# Fitting an antibody to a gp53-like domain

The surface covered by this antibody Fv was a patch of β-strands and adjoining loops on a gp53-like domain-containing protein from Phascolarctobacterium faecium. It offered exposed backbone, hydrophobic side chains and a mix of polar and charged groups.

Target sequence: MVYKQWGYGNSESTQTFPIKFTNSVIGIYGSKRAINYEYTFAATSITNTNFFMSTRNAEGNSRVIACNWLAIGQ

Starting Fv: VH: QVQLVQSGAEVKKPGSSVKVSCRASGGDPNNLAISWVRQAPGQGLEWMGGIQVVFGAAHYAQKFQGRVTITADASTSTAYMELSSLRSEDTAVYYCARESYFPSPNDGEYRRALEYWGQGTLVTVSS VL: AIRMTQSPSSVSASVGDRVTITCRASQSISDELAWYQQKPGKAPKLLIYSASSLLSGVPSRFSGSGSGTDFTLTISSLQPEDFATYYCQQSYSDPYTFGPGTKVDIK

In silico complex, binder last:
Amino acid sequence: MVYKQWGYGNSESTQTFPIKFTNSVIGIYGSKRAINYEYTFAATSITNTNFFMSTRNAEGNSRVIACNWLAIGQ
Amino acid sequence: QVQLVQSGAEVKKPGSSVKVSCRASGGDPNNLAISWVRQAPGQGLEWMGGIQVVFGAAHYAQKFQGRVTITADASTSTAYMELSSLRSEDTAVYYCARESYFPSPNDGEYRRALEYWGQGTLVTVSS
Amino acid sequence: AIRMTQSPSSVSASVGDRVTITCRASQSISDELAWYQQKPGKAPKLLIYSASSLLSGVPSRFSGSGSGTDFTLTISSLQPEDFATYYCQQSYSDPYTFGPGTKVDIK
Repeated sequence: MVYKQWGYGNSESTQTFPIKFTNSVIGIYGSKRAINYEYTFAATSITNTNFFMSTRNAEGNSRVIACNWLAIGQ
Repeated sequence: QVQLVQSGAEVKKPGSSVKVSCRASGGDPNNLAISWVRQAPGQGLEWMGGIQVVFGAAHYAQKFQGRVTITADASTSTAYMELSSLRSEDTAVYYCARESYFPSPNDGEYRRALEYWGQGTLVTVSS
Repeated sequence: AIRMTQSPSSVSASVGDRVTITCRASQSISDELAWYQQKPGKAPKLLIYSASSLLSGVPSRFSGSGSGTDFTLTISSLQPEDFATYYCQQSYSDPYTFGPGTKVDIK
């Protein structure tokens, strides 16, 4: 069974899943609200309970950006 | 009321190591980014490195790469800085500081600044 | 790493004087500059973030300006408690870097 969880938070910080995934995290996807420039989104240090949300601008510098995220897993 | 409390002063011999602790209280534990900044007597501030406490992801200024190890214990909200192969020029006050994120109305980003500081830990390296 | 410089390295001033301190970055840092005040034996204290935003509780005689590479801290009317060393610091790029400091002394 695949299920979805979501959240909102600042990048460059830990995001906690509302409910622990019991099997595996398939993917984590995020978007930045109301910014009119390019950025990259990365979810790192992924566990069944949390992940570190990181964003960088086109120059590769880390930015603290408010993001919505969606996690899909089992 | 965010607070940062550091371990006490230390006197060390050349060639040894020192480990300074910084316990954080208050604020959001999922957003606890600690920087380490040192200041030699009569000198300016020097950023050494930082860590996101919950996930333990550390990063370092190039000058300190290889001699400094920054770690954290998320269960106690404590960061540690260990400096090895001590020399007399490592005599300094070592501060921990916590980042705050400030909204930027112009582009929907946050700006970072070191709003909260520990009291400092004097490390003296002498024979 | 982004180099930060400050001018002057020190200034002697009287209570009531206007004091201006400049900070320069070796490359554009947008508005990602903070100013700190440090008194002897004390930890630094954040005054200004985002180049010009005054932290709550900091007296309005402090102001900051600038963007890109050139930044200014101004104390409009120096008070006895303002004798300290002032540092700029960029948070645009890792590693963070501080300016060398500007000492403000009693004339």

All structures and binding effects here were predicted by computation, and none was measured. HC and LC mark the binder's heavy and light chains, each numbered sequentially.

Initially, CDR-H2 lay against target F52, CDR-H3 ran alongside target V64, and LC E32 formed a salt bridge with target R63. Each variant was built from, and compared with, the best design so far: the incumbent.

## 1. HC N31R + HC Y110N + HC R112Y

Predicted binding was reduced. In CDR-H3, HC Y110 had rested on target N10 and V64, and HC R112 had hydrogen-bonded to target S62. HC N31, in CDR-H1, had only grazed the surface. The variant could not be placed reliably, perhaps because two CDR-H3 supports changed together.

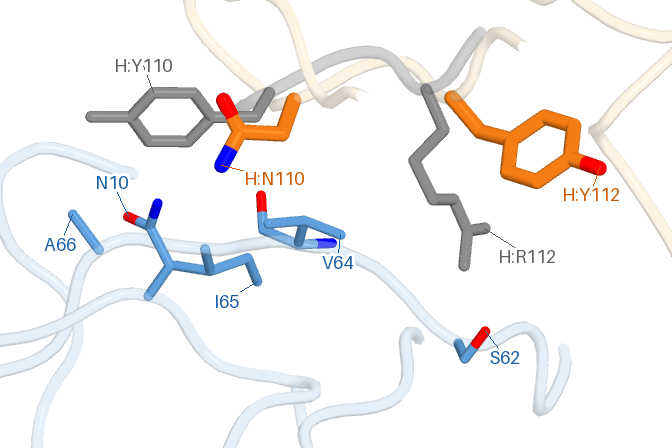
HC Y110N + HC R112Y overlaid on the earlier pose, with old side chains gray, new ones orange and target residues, including N10, S62 and V64, blue. Here and below, any dashes link polar atoms that lie close in one sampled model; the text counts only contacts that most of the models share.

## 2. HC Y101F + HC Y110P

This variant ranked worse, and its placement was uncertain. Phenylalanine lacks the hydroxyl with which HC Y101 had reached the backbone of target E12. Proline has no amide hydrogen and may have disrupted the backbone pairing between HC 110 and target V64.

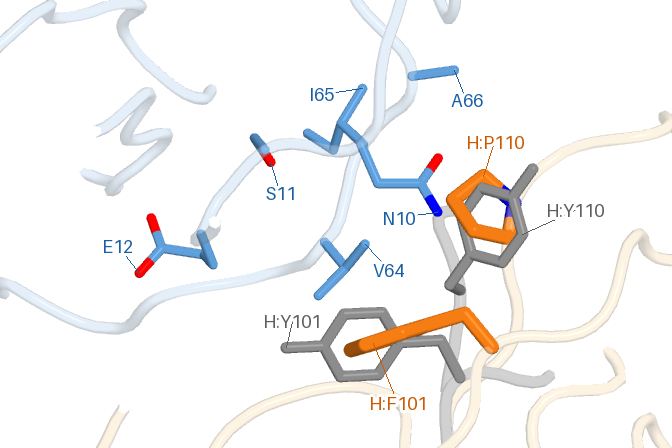
HC Y101F + HC Y110P beside target N10, E12 and V64.

## 3. HC V54P + HC A58T + LC P95R

Predicted binding improved, making this the incumbent. In CDR-H2, HC V54 had leaned on target T14, whereas proline met target F52, an aromatic partner suited to its ring. The other swapped residues made no lasting contact, but LC D94, next to the new arginine in CDR-L3, gained a salt bridge with target R56 and a hydrogen bond to N61. Any of the three swaps could have contributed.

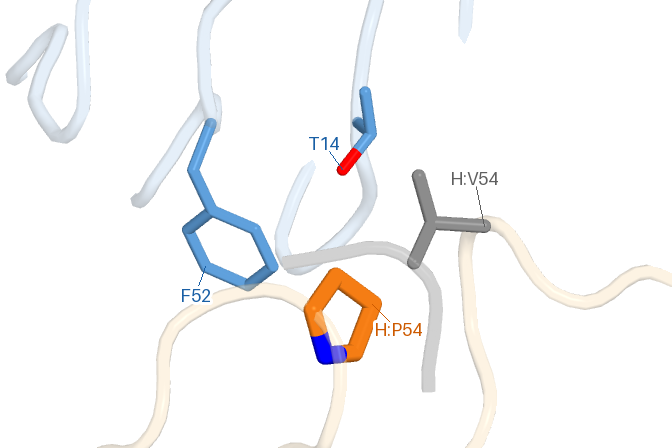
HC V54P with target T14 and F52.

## 4. HC G108R + LC S93R

The calculation strongly disfavored this pair. HC G108 in CDR-H3 had paired with the backbone of target A66, while LC S93 had brushed target N61. No dependable binding position emerged. Two more arginines may have been too bulky or too positive for an arginine-rich surface.

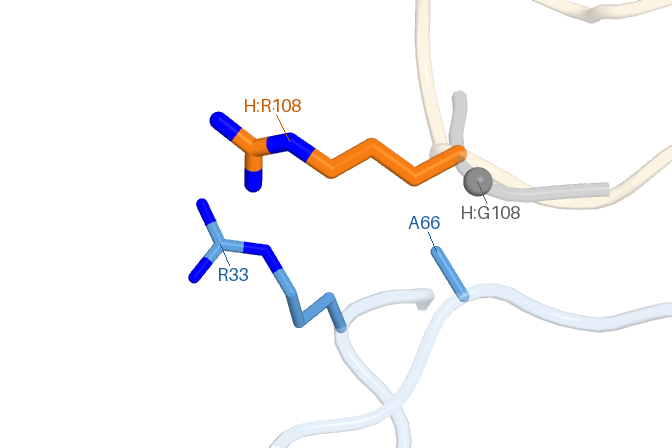
HC G108R near target R33 and A66.

## 5. HC L32I + HC R112Q

Predicted binding was much weaker. HC L32 had no stable contact, whereas HC R112 had hydrogen-bonded to target S62. That made the shorter, neutral glutamine the likelier cause, although the complex was too uncertain to show it.

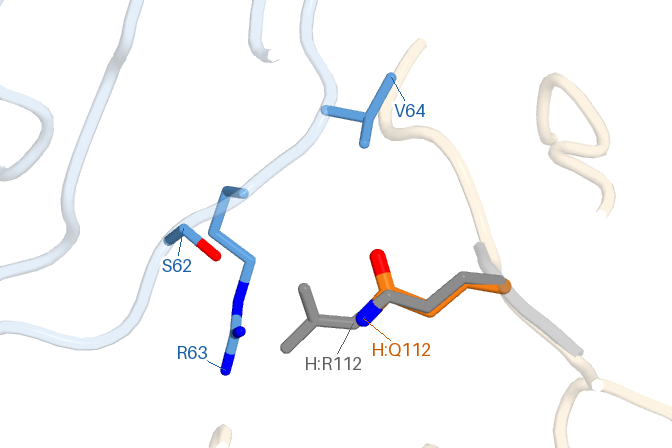
HC R112Q superimposed on the earlier pose, with target S62, R63 and V64.

## 6. HC G108A + LC Y92F

Predicted binding was essentially unchanged, so the incumbent stayed. Alanine preserved the backbone bond to target A66 and fitted against R33 and A34. In CDR-L3, phenylalanine kept a backbone hydrogen bond to target R63 but lost the tyrosine's packing and its bond to target E59. Gains and losses may have cancelled.

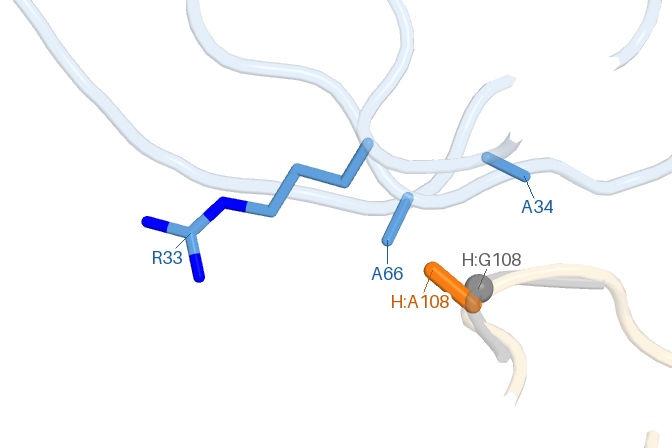
HC G108A with target R33, A34 and A66.

## 7. HC F55W + HC Y110T

The variant ranked far worse and had no trustworthy placement. HC F55 had lain against target T44 and F52, where tryptophan may have been too large. Short, branched threonine may also have been a poor substitute for the tyrosine covering target N10 and V64.

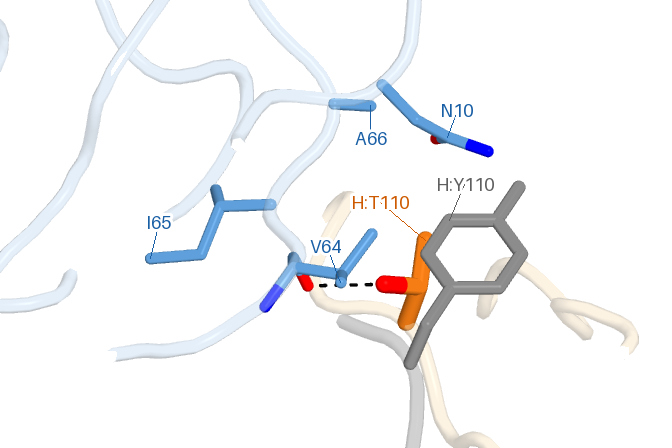
HC Y110T beside target N10, V64 and A66.

## 8. HC F55S + HC D107E

The modelled interaction got stronger, and both swaps were carried forward. Serine gave up target T44 but still touched F52, so that contact did not require a ring at HC 55. In CDR-H3, aspartate had skimmed target A34, and the longer glutamate also just reached R33. Charge attraction may have helped, though no salt bridge appeared.

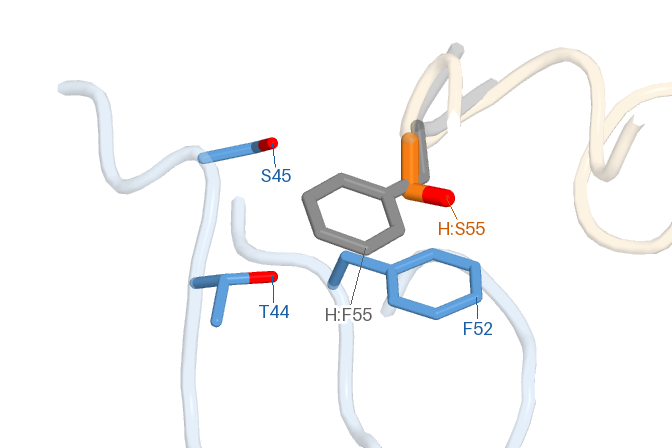
HC F55S with target T44, S45 and F52.

## 9. HC P54V + HC R112E

Predicted binding was sharply reduced. Valine still met target F52, but glutamate lost the hydrogen bond to target S62, and HC Y110 lost its backbone pairing with target V64. An acid near target R63 might look attractive, yet loosening this stretch of CDR-H3 apparently outweighed any benefit, even with a new salt bridge between HC E107 and target R33.

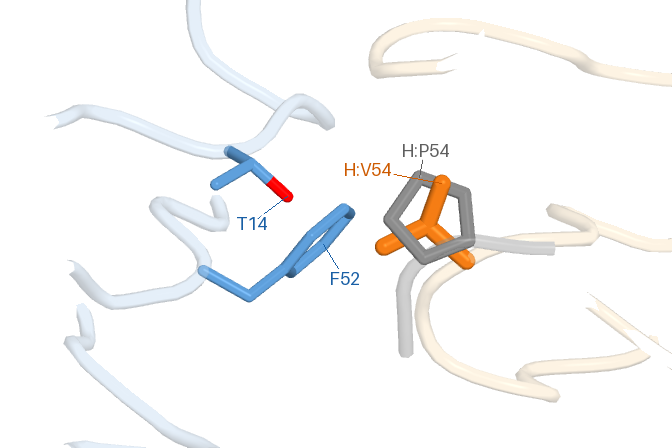
HC P54V near target T14 and F52.

## 10. HC Y101N + HC Y110L

This pair ranked level with the incumbent and was not kept. Both replacements still rested on target V64, and leucine retained the backbone pairing and the contact with target N10. Neither ring seemed essential. Elsewhere, HC Q52 gained hydrogen bonds to target E12 and R56, while LC Y92 let go of target E59.

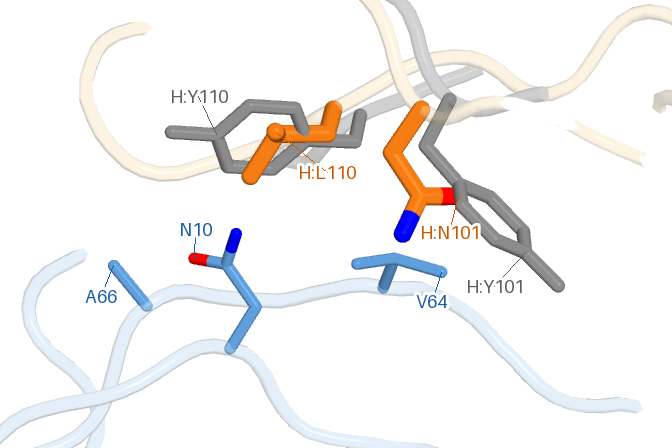
HC Y101N + HC Y110L with target N10, V64 and A66.

## 11. HC P54G + LC Y92L

Predicted binding held about steady, leaving the incumbent in place. Glycine only brushed target F52, and leucine gave up the tyrosine's bonds to target E59 and R63. The contacts did not explain why these losses cost so little.

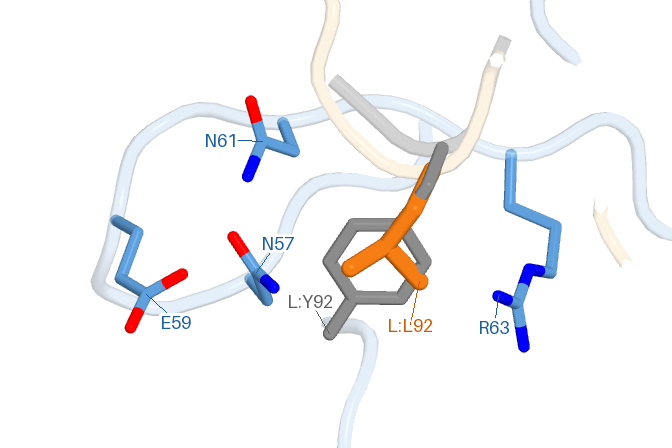
LC Y92L among target N57, E59, N61 and R63.

## 12. HC E107D + LC D94S

The modelled interaction got weaker. Serine preserved the hydrogen bonds to target N61 and S62, but lost the packing there and the salt bridge with target R56. The shorter acid at HC 107 no longer reached target R33. Both swaps thus withdrew negative charge from target arginines, a plausible reason for the decline.

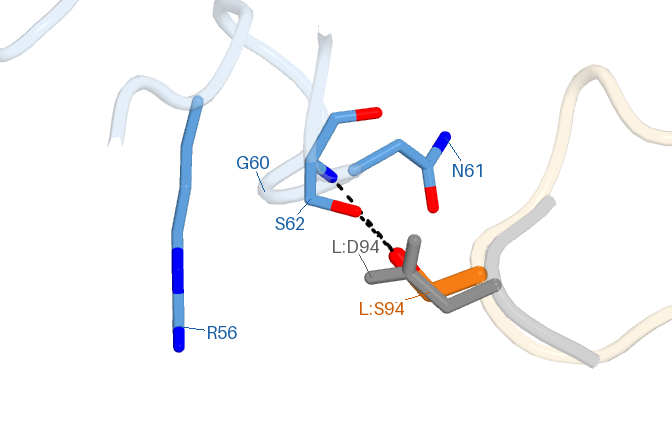
LC D94S beside target R56, N61 and S62.

## 13. HC P54V + HC E107D

Restoring these two starting residues was disfavored by the calculation. Valine maintained contact with target F52, but aspartate had no lasting partner, and HC R112 lost its bond to target S62. Either proline's rigidity or glutamate's reach may have helped seat the loops.

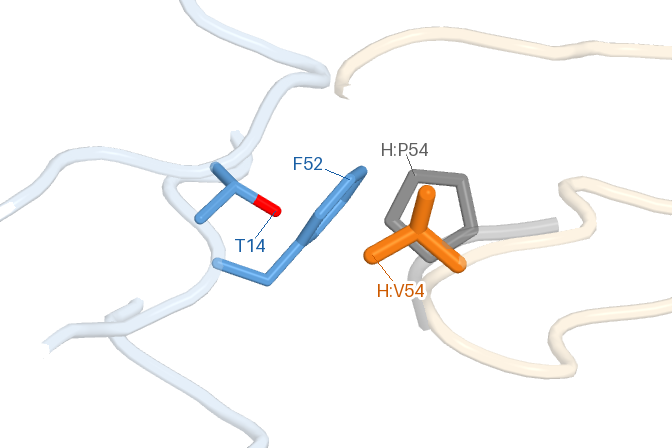
HC P54V alongside target T14 and F52.

## 14. HC Y101D + HC G108K

Predicted binding was weaker. Aspartate still touched target V64, placing a charge against a hydrophobic side chain. Lysine kept the backbone bond to target A66 and added packing, but brought its positive charge close to target R33. Either mismatch could have been responsible.

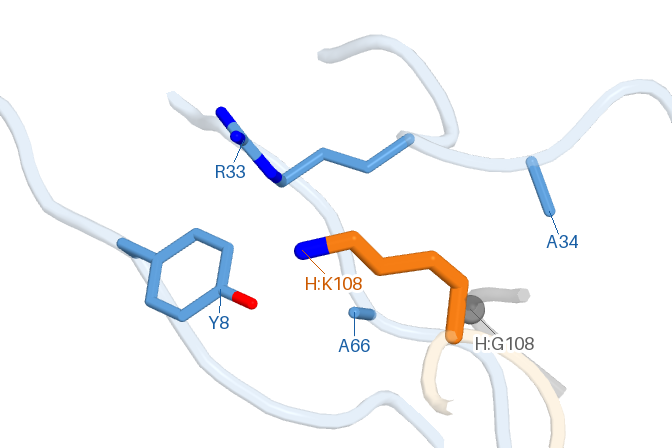
HC G108K with target Y8, R33, A34 and A66.

## 15. HC S55Q + HC Y110D

This combination ranked far worse, with no reliable model of the complex. HC S55 had touched target F52, and HC Y110 had covered target V64. Aspartate offers little nonpolar surface and is costly to bury, which made it a suspect, though glutamine's effect could not be separated.

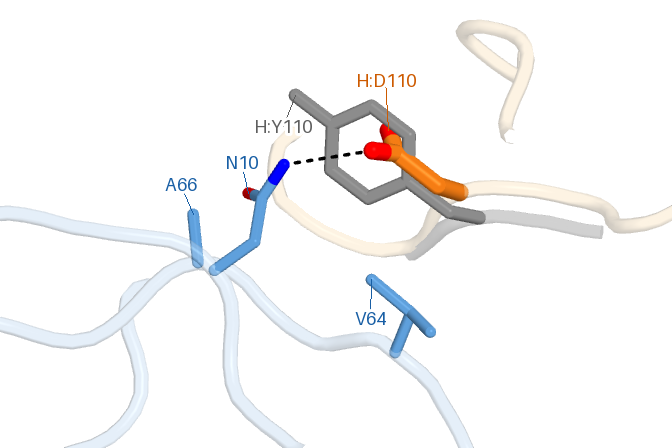
HC Y110D near target N10, V64 and A66.

## 16. HC Y110R + HC R112K

The calculation favored this variant, which became the incumbent. Arginine lost contact with target N10 but retained both backbone pairing and packing with V64, probably through its long aliphatic stem. Lysine bonded to the side chain and backbone of target S62, without the old close approach to positively charged target R63. HC Q52 also gained bonds to target E12 and R56, and LC Y92 lost target E59, but those shifts had occurred in variants 10 and 14 without an improvement.

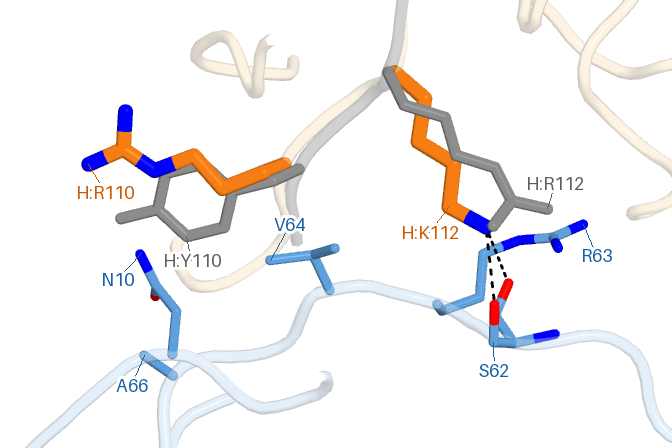
HC Y110R + HC R112K with target N10, S62, R63 and V64.

## 17. HC Y101L + LC Y92R

Predicted binding was reduced. Leucine still sat against target V64. Arginine found a salt bridge with target E38, but replaced the backbone bond to target R63 with a close meeting of like charges, which may have cost more than the bridge gained.

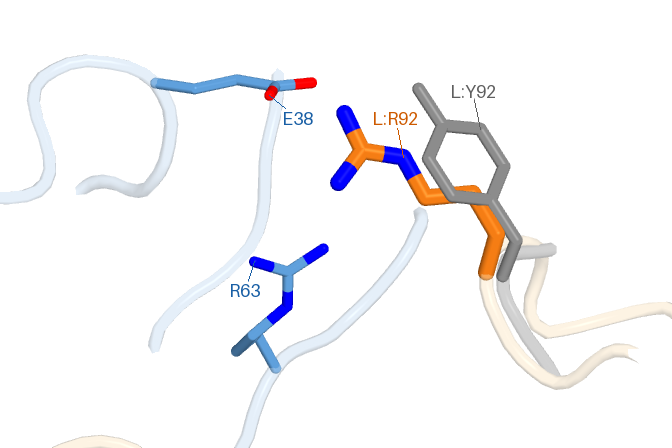
LC Y92R with target E38 and R63.

## What this target wants from a binder

Variant 16 was the overall best and ranked far better than the start, with a confidently predicted interface. It carried HC V54P + HC F55S + HC A58T + HC D107E + HC Y110R + HC R112K + LC P95R.

Final Fv: VH: QVQLVQSGAEVKKPGSSVKVSCRASGGDPNNLAISWVRQAPGQGLEWMGGIQVPSGATHYAQKFQGRVTITADASTSTAYMELSSLRSEDTAVYYCARESYFPSPNEGERRKALEYWGQGTLVTVSS VL: AIRMTQSPSSVSASVGDRVTITCRASQSISDELAWYQQKPGKAPKLLIYSASSLLSGVPSRFSGSGSGTDFTLTISSLQPEDFATYYCQQSYSDRYTFGPGTKVDIK

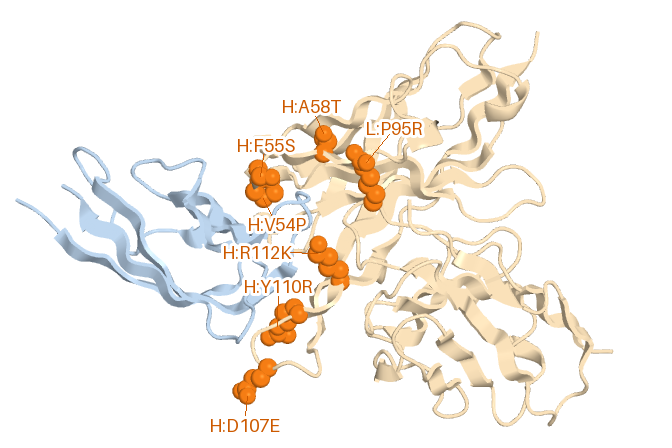
The final complex, with the target pale blue, the binder pale orange and side chains changed from the start as orange spheres.

Backbone hydrogen bonds framed the modelled interface: HC N30 to target T14, HC G108 to target A66, and HC R110 to target V64. Around them, HC Q52 bonded to target E12 and R56, HC E109 to target N36, and LC E32 to target R63.

Because swaps always came in groups, individual preferences remained inferences. The predictions favored a side chain with substantial nonpolar length at HC 110 (arginine, tyrosine or leucine) over target V64, and a long, basic hydrogen-bond donor at HC 112 for target S62. They also favored compact proline and serine at HC 54 and 55 against target F52, glutamate at HC 107, aspartate at LC 94, and glycine or alanine at HC 108.

The calculation disfavored variants with proline or short polar residues at HC 110, neutral or acidic replacements at HC 112, or large positive side chains at HC 108 and LC 92, close to the target's own arginines.